Editing a nanobody against a Streptomyces DUF4097 protein

The target is a DUF4097 family beta strand repeat-containing protein from Streptomyces, possibly a single domain of it: MNVEVLVPRTVAVDLRTSGGDVTETFTVTPDRAEGRTSGGDVKIHVPRDSYAVEASTSGGTRKVKVPTDDRSPHRITAHTQGGDVTVAS

The starting nanobody, numbered sequentially along its chain, is: QVQLQESGGGLVQAGGSLRLSCAASGSISSFHLMDWDRQAPGKQRELVATIYHSGSTYYADSVKGRFTISRDNAKNTVYLQMNSLKPEDTAVYYCNAKKADDDGKYTDYWGQGTQVTVSS

The two are predicted to dock like this:
Amino acid sequence: MNVEVLVPRTVAVDLRTSGGDVTETFTVTPDRAEGRTSGGDVKIHVPRDSYAVEASTSGGTRKVKVPTDDRSPHRITAHTQGGDVTVAS
Amino acid sequence: QVQLQESGGGLVQAGGSLRLSCAASGSISSFHLMDWDRQAPGKQRELVATIYHSGSTYYADSVKGRFTISRDNAKNTVYLQMNSLKPEDTAVYYCNAKKADDDGKYTDYWGQGTQVTVSS
């Protein structure tokens, strides 16, 4: 089961599945975006800004294509075990 | 090609205030973030304040509550309001802007710096 969210304005979003994909798409820079699954992909799309990113996968590819700054108040967390993790704008 | 020019530095007594300006030759809304850094004689350059594209800010602990970074996108200018100045704030202050490409890699643009001297 896949979960997808289009988020026009939010302070924080946390989406989790066990076997499906997580897709989060933001139209306004979030304070916190969190996506987790075990078997699927995590895809997080964010507006143009700089982010503090924590992204990992055990079995797939990690692709972080947003500029990062560990001091940024805009935090992205993306984790899976079996799938890919993509963070892009 | 973006050029940054700082202004507003000078000599001020402890407890006083100054406002620094950083004028950009192009649109500042195109940058991912802009910083004020400073460098005192014999010390390494240190970050003072950041303003992100969203308008969110970050401050070094040594200046929190005393300094405020802000911007005016219409004037392509970033400001640093410095209040309650201390002799320890004496330094050359530099404006920096960062723009990232599609892969998230930064290019930096630096100003030439403006001297701030705080006398006791």

All structures and binding outcomes here are computational predictions, and none has been measured.

1. F31Y with H53D lowers predicted affinity, so the starting nanobody remains the parent sequence. In CDR2, His53 hydrogen bonds to target Arg48 and lies against Asp49, while Phe31 in CDR1 only grazes Arg48. An aspartate at 53 may be repelled by Asp49, but the mutant cannot be placed reliably on the target.

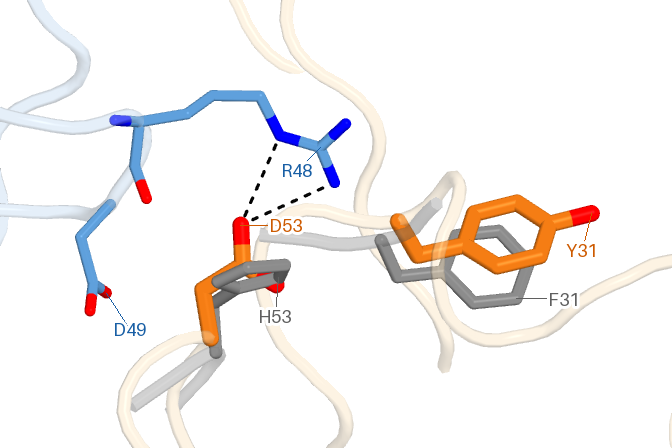
H53D and F31Y near target Arg48 and Asp49, with old side chains gray, new ones orange and target residues blue throughout the close-ups. Dashes in these pictures mark polar contacts in a single prediction; the discussion ignores those that don't recur across predictions.

2. S29D with L33A is disfavored by the calculation and dropped. In CDR1, Ser29 hydrogen bonds through its backbone to target Arg48, and Leu33 brushes target Ser50 and Asp69. Alanine has little reach and no polar group to offer that pair, though the mutant's position is too uncertain to confirm this explanation.

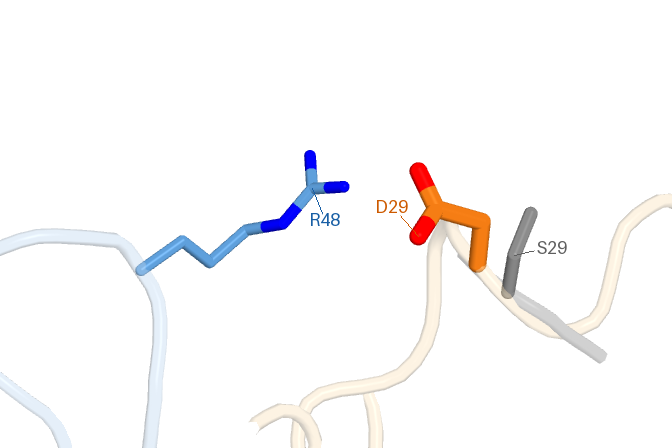
S29D beside target Arg48.

3. With S30Y and H53K, predicted affinity falls sharply, and the parent sequence stands. The backbone of Ser30 and the side chain of His53 both bond to target Arg48. Lysine would bring a like charge near that arginine, and tyrosine adds bulk. No dependable complex emerges to separate these effects.

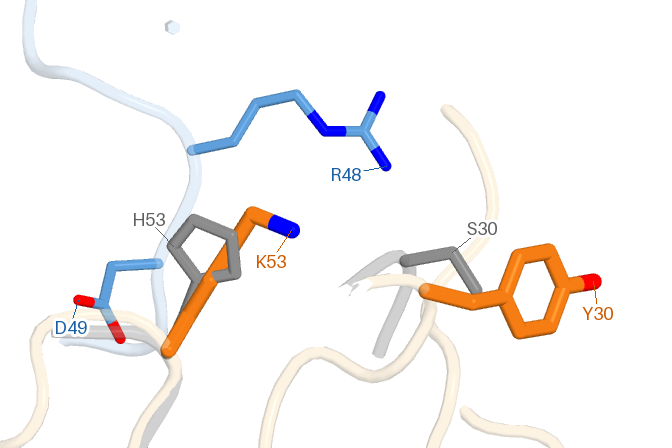
H53K and S30Y near target Arg48 and Asp49.

4. The CDR3 pair G104F and Y106M is disfavored and set aside. Gly104 skims target Lys65 through Pro67, where a ring might crowd the backbone. Tyr106 rests on target Pro67 and hydrogen bonds to Ser50 and the Thr68 backbone. Methionine lacks its hydroxyl, but the new contacts are unresolved.

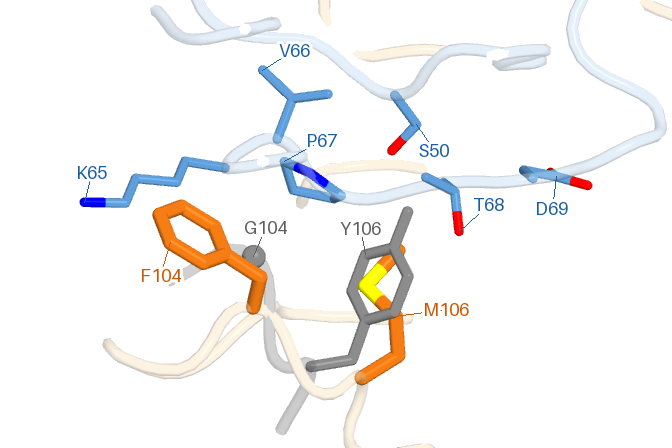
Y106M and G104F with target Ser50 and Lys65 through Asp69.

5. D102L with Y106W brings a large fall in predicted affinity and is discarded. Leucine removes a negative charge at the fringe of target Lys65, and tryptophan may be too broad for the space beside target Pro67. Without a trustworthy model of the mutant, either could be responsible.

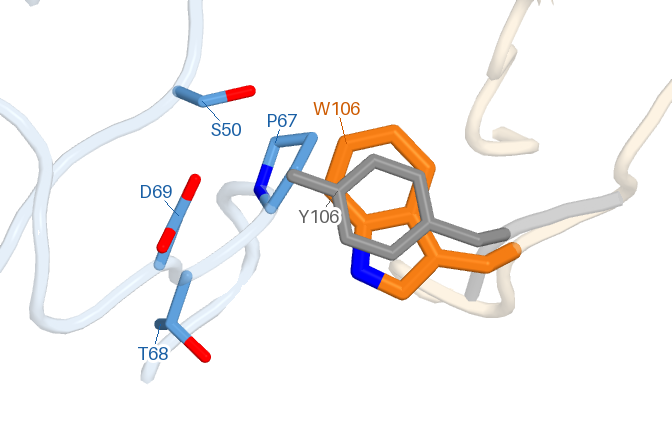
Y106W among target Ser50, Pro67, Thr68 and Asp69.

6. H32Q with Y106H is strongly disfavored, leaving the parent sequence unchanged. His32 in CDR1 nestles against target Arg48, Asp49 and Pro67. Both edits thus alter rings that meet the same proline, which may loosen the fit, although the mutant's arrangement is uncertain.

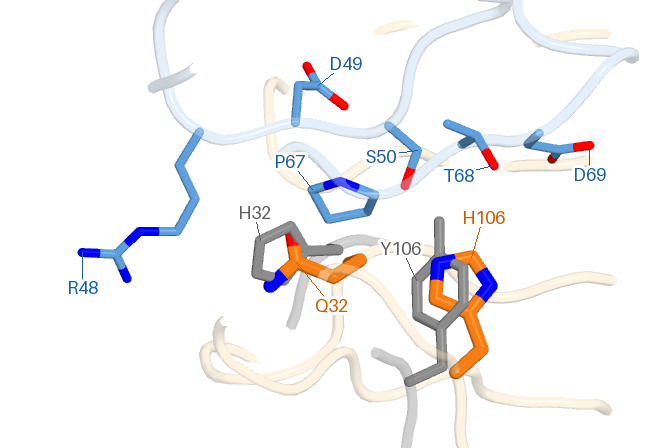
H32Q and Y106H around target Arg48 through Ser50 and Pro67 through Asp69.

7. For Y52H with Y106F, predicted affinity falls steeply, and neither edit is kept. Tyr52 in CDR2 fits among target Ser50, Asp69, Ser72 and Pro73 and hydrogen bonds to Asp69. Histidine would probably fill this site less fully, while Phe106 lacks the hydroxyl that reached target Ser50. The calculation settles on no clear binding mode.

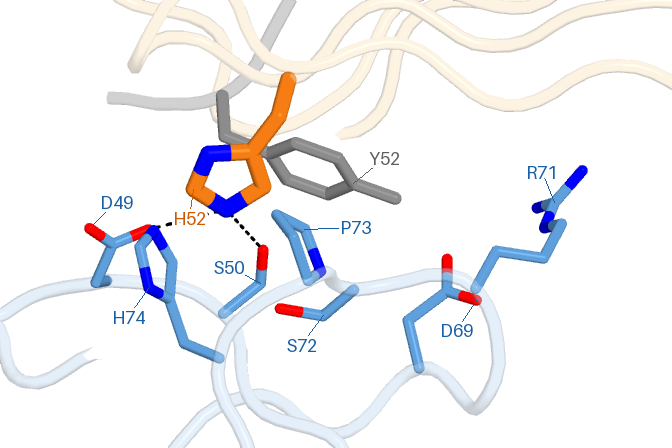
Y52H with target Ser50, Asp69, Ser72, Pro73 and their neighbors.

8. S54H with Y58W is also heavily disfavored and abandoned. In CDR2, little Ser54 sits against target Thr29 and bonds to Asp49 and His74, while Tyr58 leans on target Arg71. The larger replacements may not fit, but the mutant is modeled too tentatively to locate a clash.

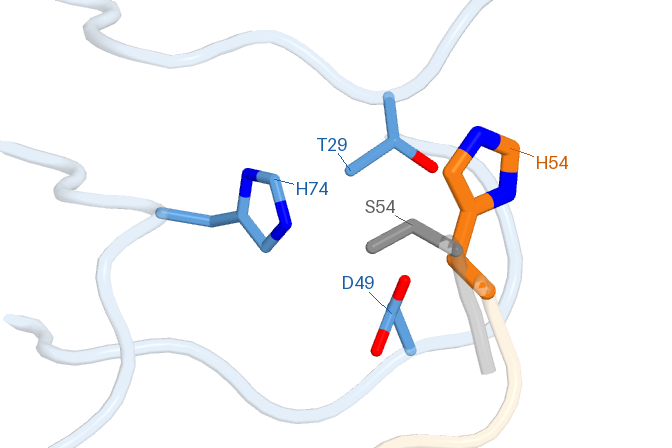
S54H among target Thr29, Asp49 and His74.

9. S29D with L33Q raises predicted affinity and becomes the parent sequence. Where leucine made glancing contact, the amide of Gln33 hydrogen bonds to target Ser50 and Asp69. Asp29 gives up the backbone bond and only skirts target Arg48. Elsewhere, Ser54 settles against target His74, while His53 loses its bond to the Arg48 side chain and Tyr106 its bond to Thr68. This mutant differs from mutant 2 only at position 33, so the calculation prefers glutamine to alanine there, plausibly because it satisfies polar partners.

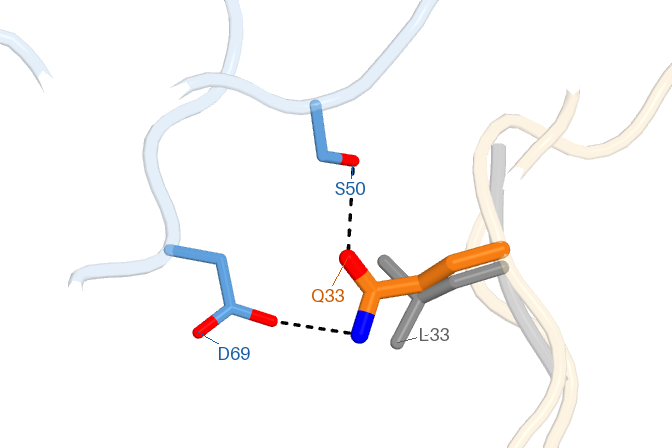
L33Q beside target Ser50 and Asp69.

10. Y52N with G104W is strongly disfavored and goes no further. Tyr52 now also bonds to the backbone of target Ser72, and asparagine would leave much of its site empty. Tryptophan adds bulk beside target Lys65 through Pro67. Both explanations remain inferences, since the mutant has no credible placement.

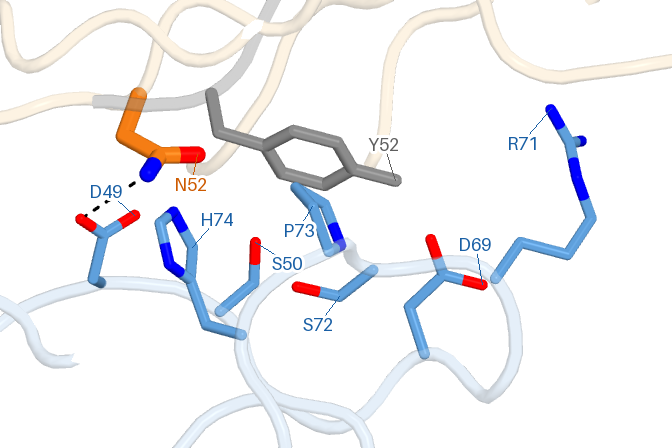
Y52N with target Ser50, Asp69, Ser72, Pro73 and their neighbors.

11. The calculation favors D103E with Y106R, and this mutant becomes the parent sequence. Glu103, like the aspartate before it, makes only light contact with target Lys65. Arg106 surrenders tyrosine's contacts with target Ser50 and Pro67 and merely brushes Thr68. His32 gains a hydrogen bond to Ser50 but eases away from target Arg48. These contacts do not readily explain the gain, though they show that Tyr106 is replaceable in this setting.

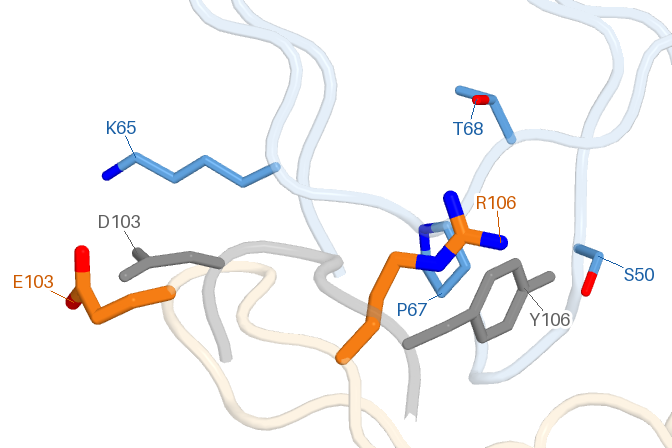
Y106R and D103E with target Ser50, Lys65, Pro67 and Thr68.

12. With S30L and R106Q, predicted affinity rises, and both edits join the parent sequence. Leu30 loses serine's backbone bond and only grazes target Arg48, while Gln106 lightly meets target Pro67. His32 loses its bond to target Ser50. The gain may come from the rest of CDR3: Glu103 now lies along target Lys65, and Gly104 pairs with that lysine backbone to backbone.

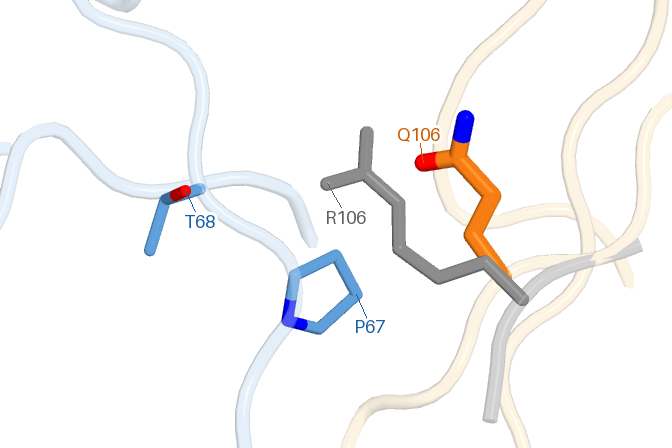
R106Q near target Pro67 and Thr68.

13. Y52F with S54P is disfavored, and the parent sequence is retained. Phe52 keeps the ring contacts but cannot hydrogen bond to target Asp69. Pro54 still fits against target Thr29 and His74, but with neither a hydroxyl nor a backbone NH, it loses serine's bonds to His74 and Asp49. His53 and Ala100 find new bonds, yet His53 releases the backbone of target Arg48, and Asp29 loses the salt bridge and backbone bond it has by now formed with that arginine. Shape alone appears insufficient here.

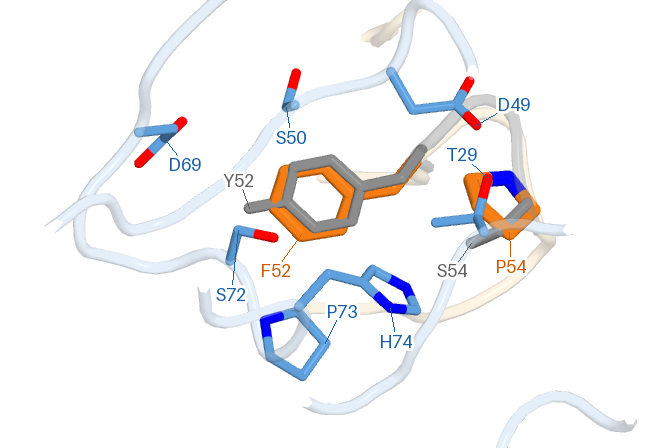
Y52F and S54P with target Thr29, Asp49, Asp69, His74 and nearby residues.

14. F31G with Y58R lowers predicted affinity greatly and is rejected. Arg58 maintains contact with target Arg71 and adds a bond to its backbone, while Gly31, like phenylalanine, hardly reaches target Arg48. Gln33 draws closer to target Ser50, but Asp29 loses its backbone bond to Arg48, framework Leu47 leaves Arg71, and Glu103 loosens from target Lys65. Phe31 may be supporting the shape of CDR1.

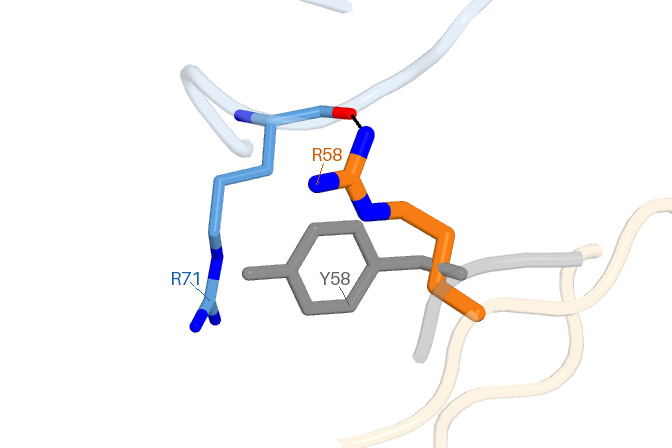
Y58R beside target Arg71.

15. H32R with Y58Q is strongly disfavored and is not carried forward. Arg32 preserves contact with target Asp49 and Pro67 and adds a bond to Ser50. Gln58 scarcely reaches target Arg71, though the binder's Thr50 now bonds to it. Glu103 and Gly104 both lose their hold on target Lys65, which may outweigh the added bonds.

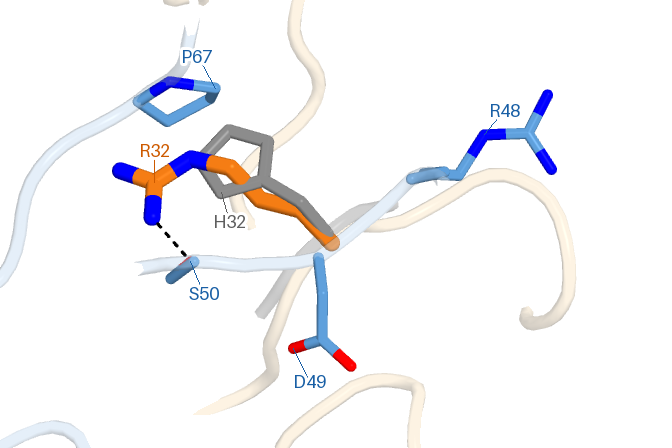
H32R among target Arg48, Asp49, Ser50 and Pro67.

16. Predicted affinity falls for H32T with S56G, so the parent sequence stays. Thr32 keeps histidine's contacts, adds target Arg48 and bonds to Ser50, while Gln106 engages target Ser50 and Pro67. However, Gly56 lacks the hydroxyl that bonded to target His74, and Gly104 again loses its backbone pairing with target Lys65. Either loss could contribute.

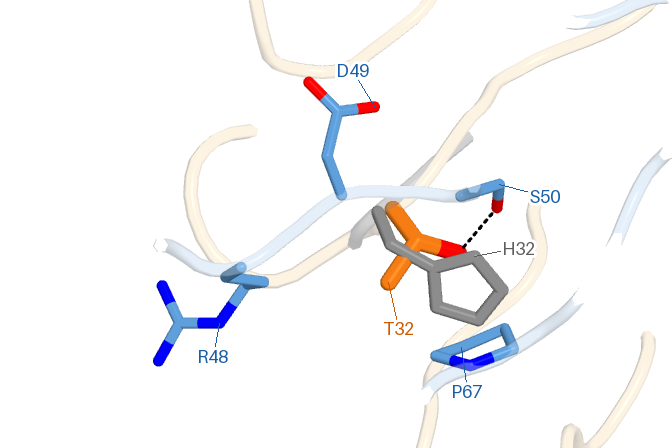
H32T among target Arg48, Asp49, Ser50 and Pro67.

17. L30E with Y58R leaves predicted affinity essentially unchanged, and the parent sequence is kept. Despite its complementary charge, Glu30 stays at the margin of target Arg48. Arg58 again lies against target Arg71 and bonds to its backbone, while Leu47 loses contact. The comparison points to F31G as the main cost in mutant 14, unless Glu30 is masking a penalty from Arg58.

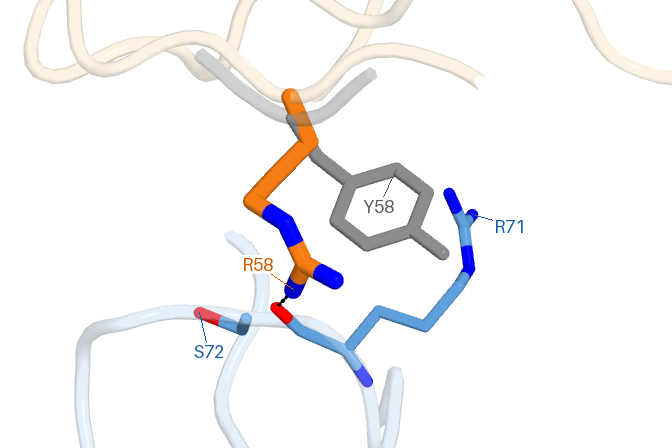
Y58R with target Arg71 and Ser72.

The best design is mutant 12, which carries S29D, S30L, L33Q, D103E and Y106Q. Its predicted affinity is far above that of the starting nanobody, and its interface is modeled with confidence: QVQLQESGGGLVQAGGSLRLSCAASGSIDLFHQMDWDRQAPGKQRELVATIYHSGSTYYADSVKGRFTISRDNAKNTVYLQMNSLKPEDTAVYYCNAKKADDEGKQTDYWGQGTQVTVSS

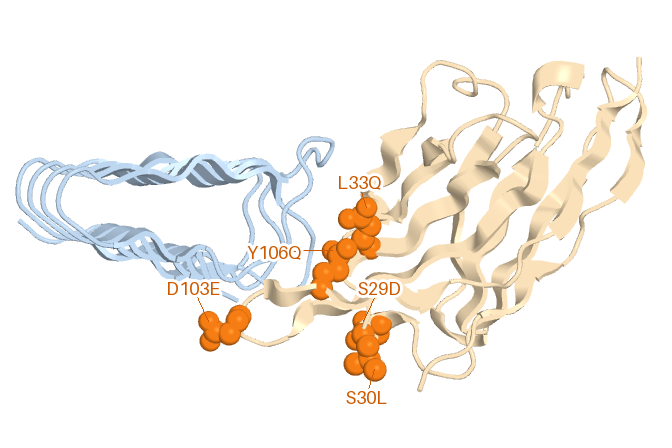
The final complex, with the target pale blue, the binder pale orange and side chains that differ from the start as orange spheres.

Against this target, the predictions favor a binder that meets a largely polar loop surface with matching polar groups. In CDR1, that means glutamine at 33 for target Ser50 and Asp69, histidine at 32 against Asp49 and Pro67, and aspartate at 29 to pair with Arg48. CDR2 supplies tyrosine at 52, with both ring and hydroxyl engaged, histidine at 53 for Arg48 and Asp49, and small serines at 54 and 56 for His74. Tyr58 and Leu47 cover target Arg71, although arginine at 58 appears tolerable. In CDR3, the favored arrangement has Ala100 against target Pro67, an acidic side chain at 103 for Lys65, and glycine at 104 pairing with that lysine's backbone. Positions 30 and 106 admit more variety, with a flexible polar residue at 106 in the best designs.

The predictions disfavor mutants with smaller or hydroxyl-free residues at 52, charges at 53, rings at 54 or 104, or glycine at 31 or 56. Because every edit came with a partner, these cautions apply most firmly to the combinations tried. They also suggest that a new hydrogen bond is worth little if the grip on target Arg48 or Lys65 slips elsewhere.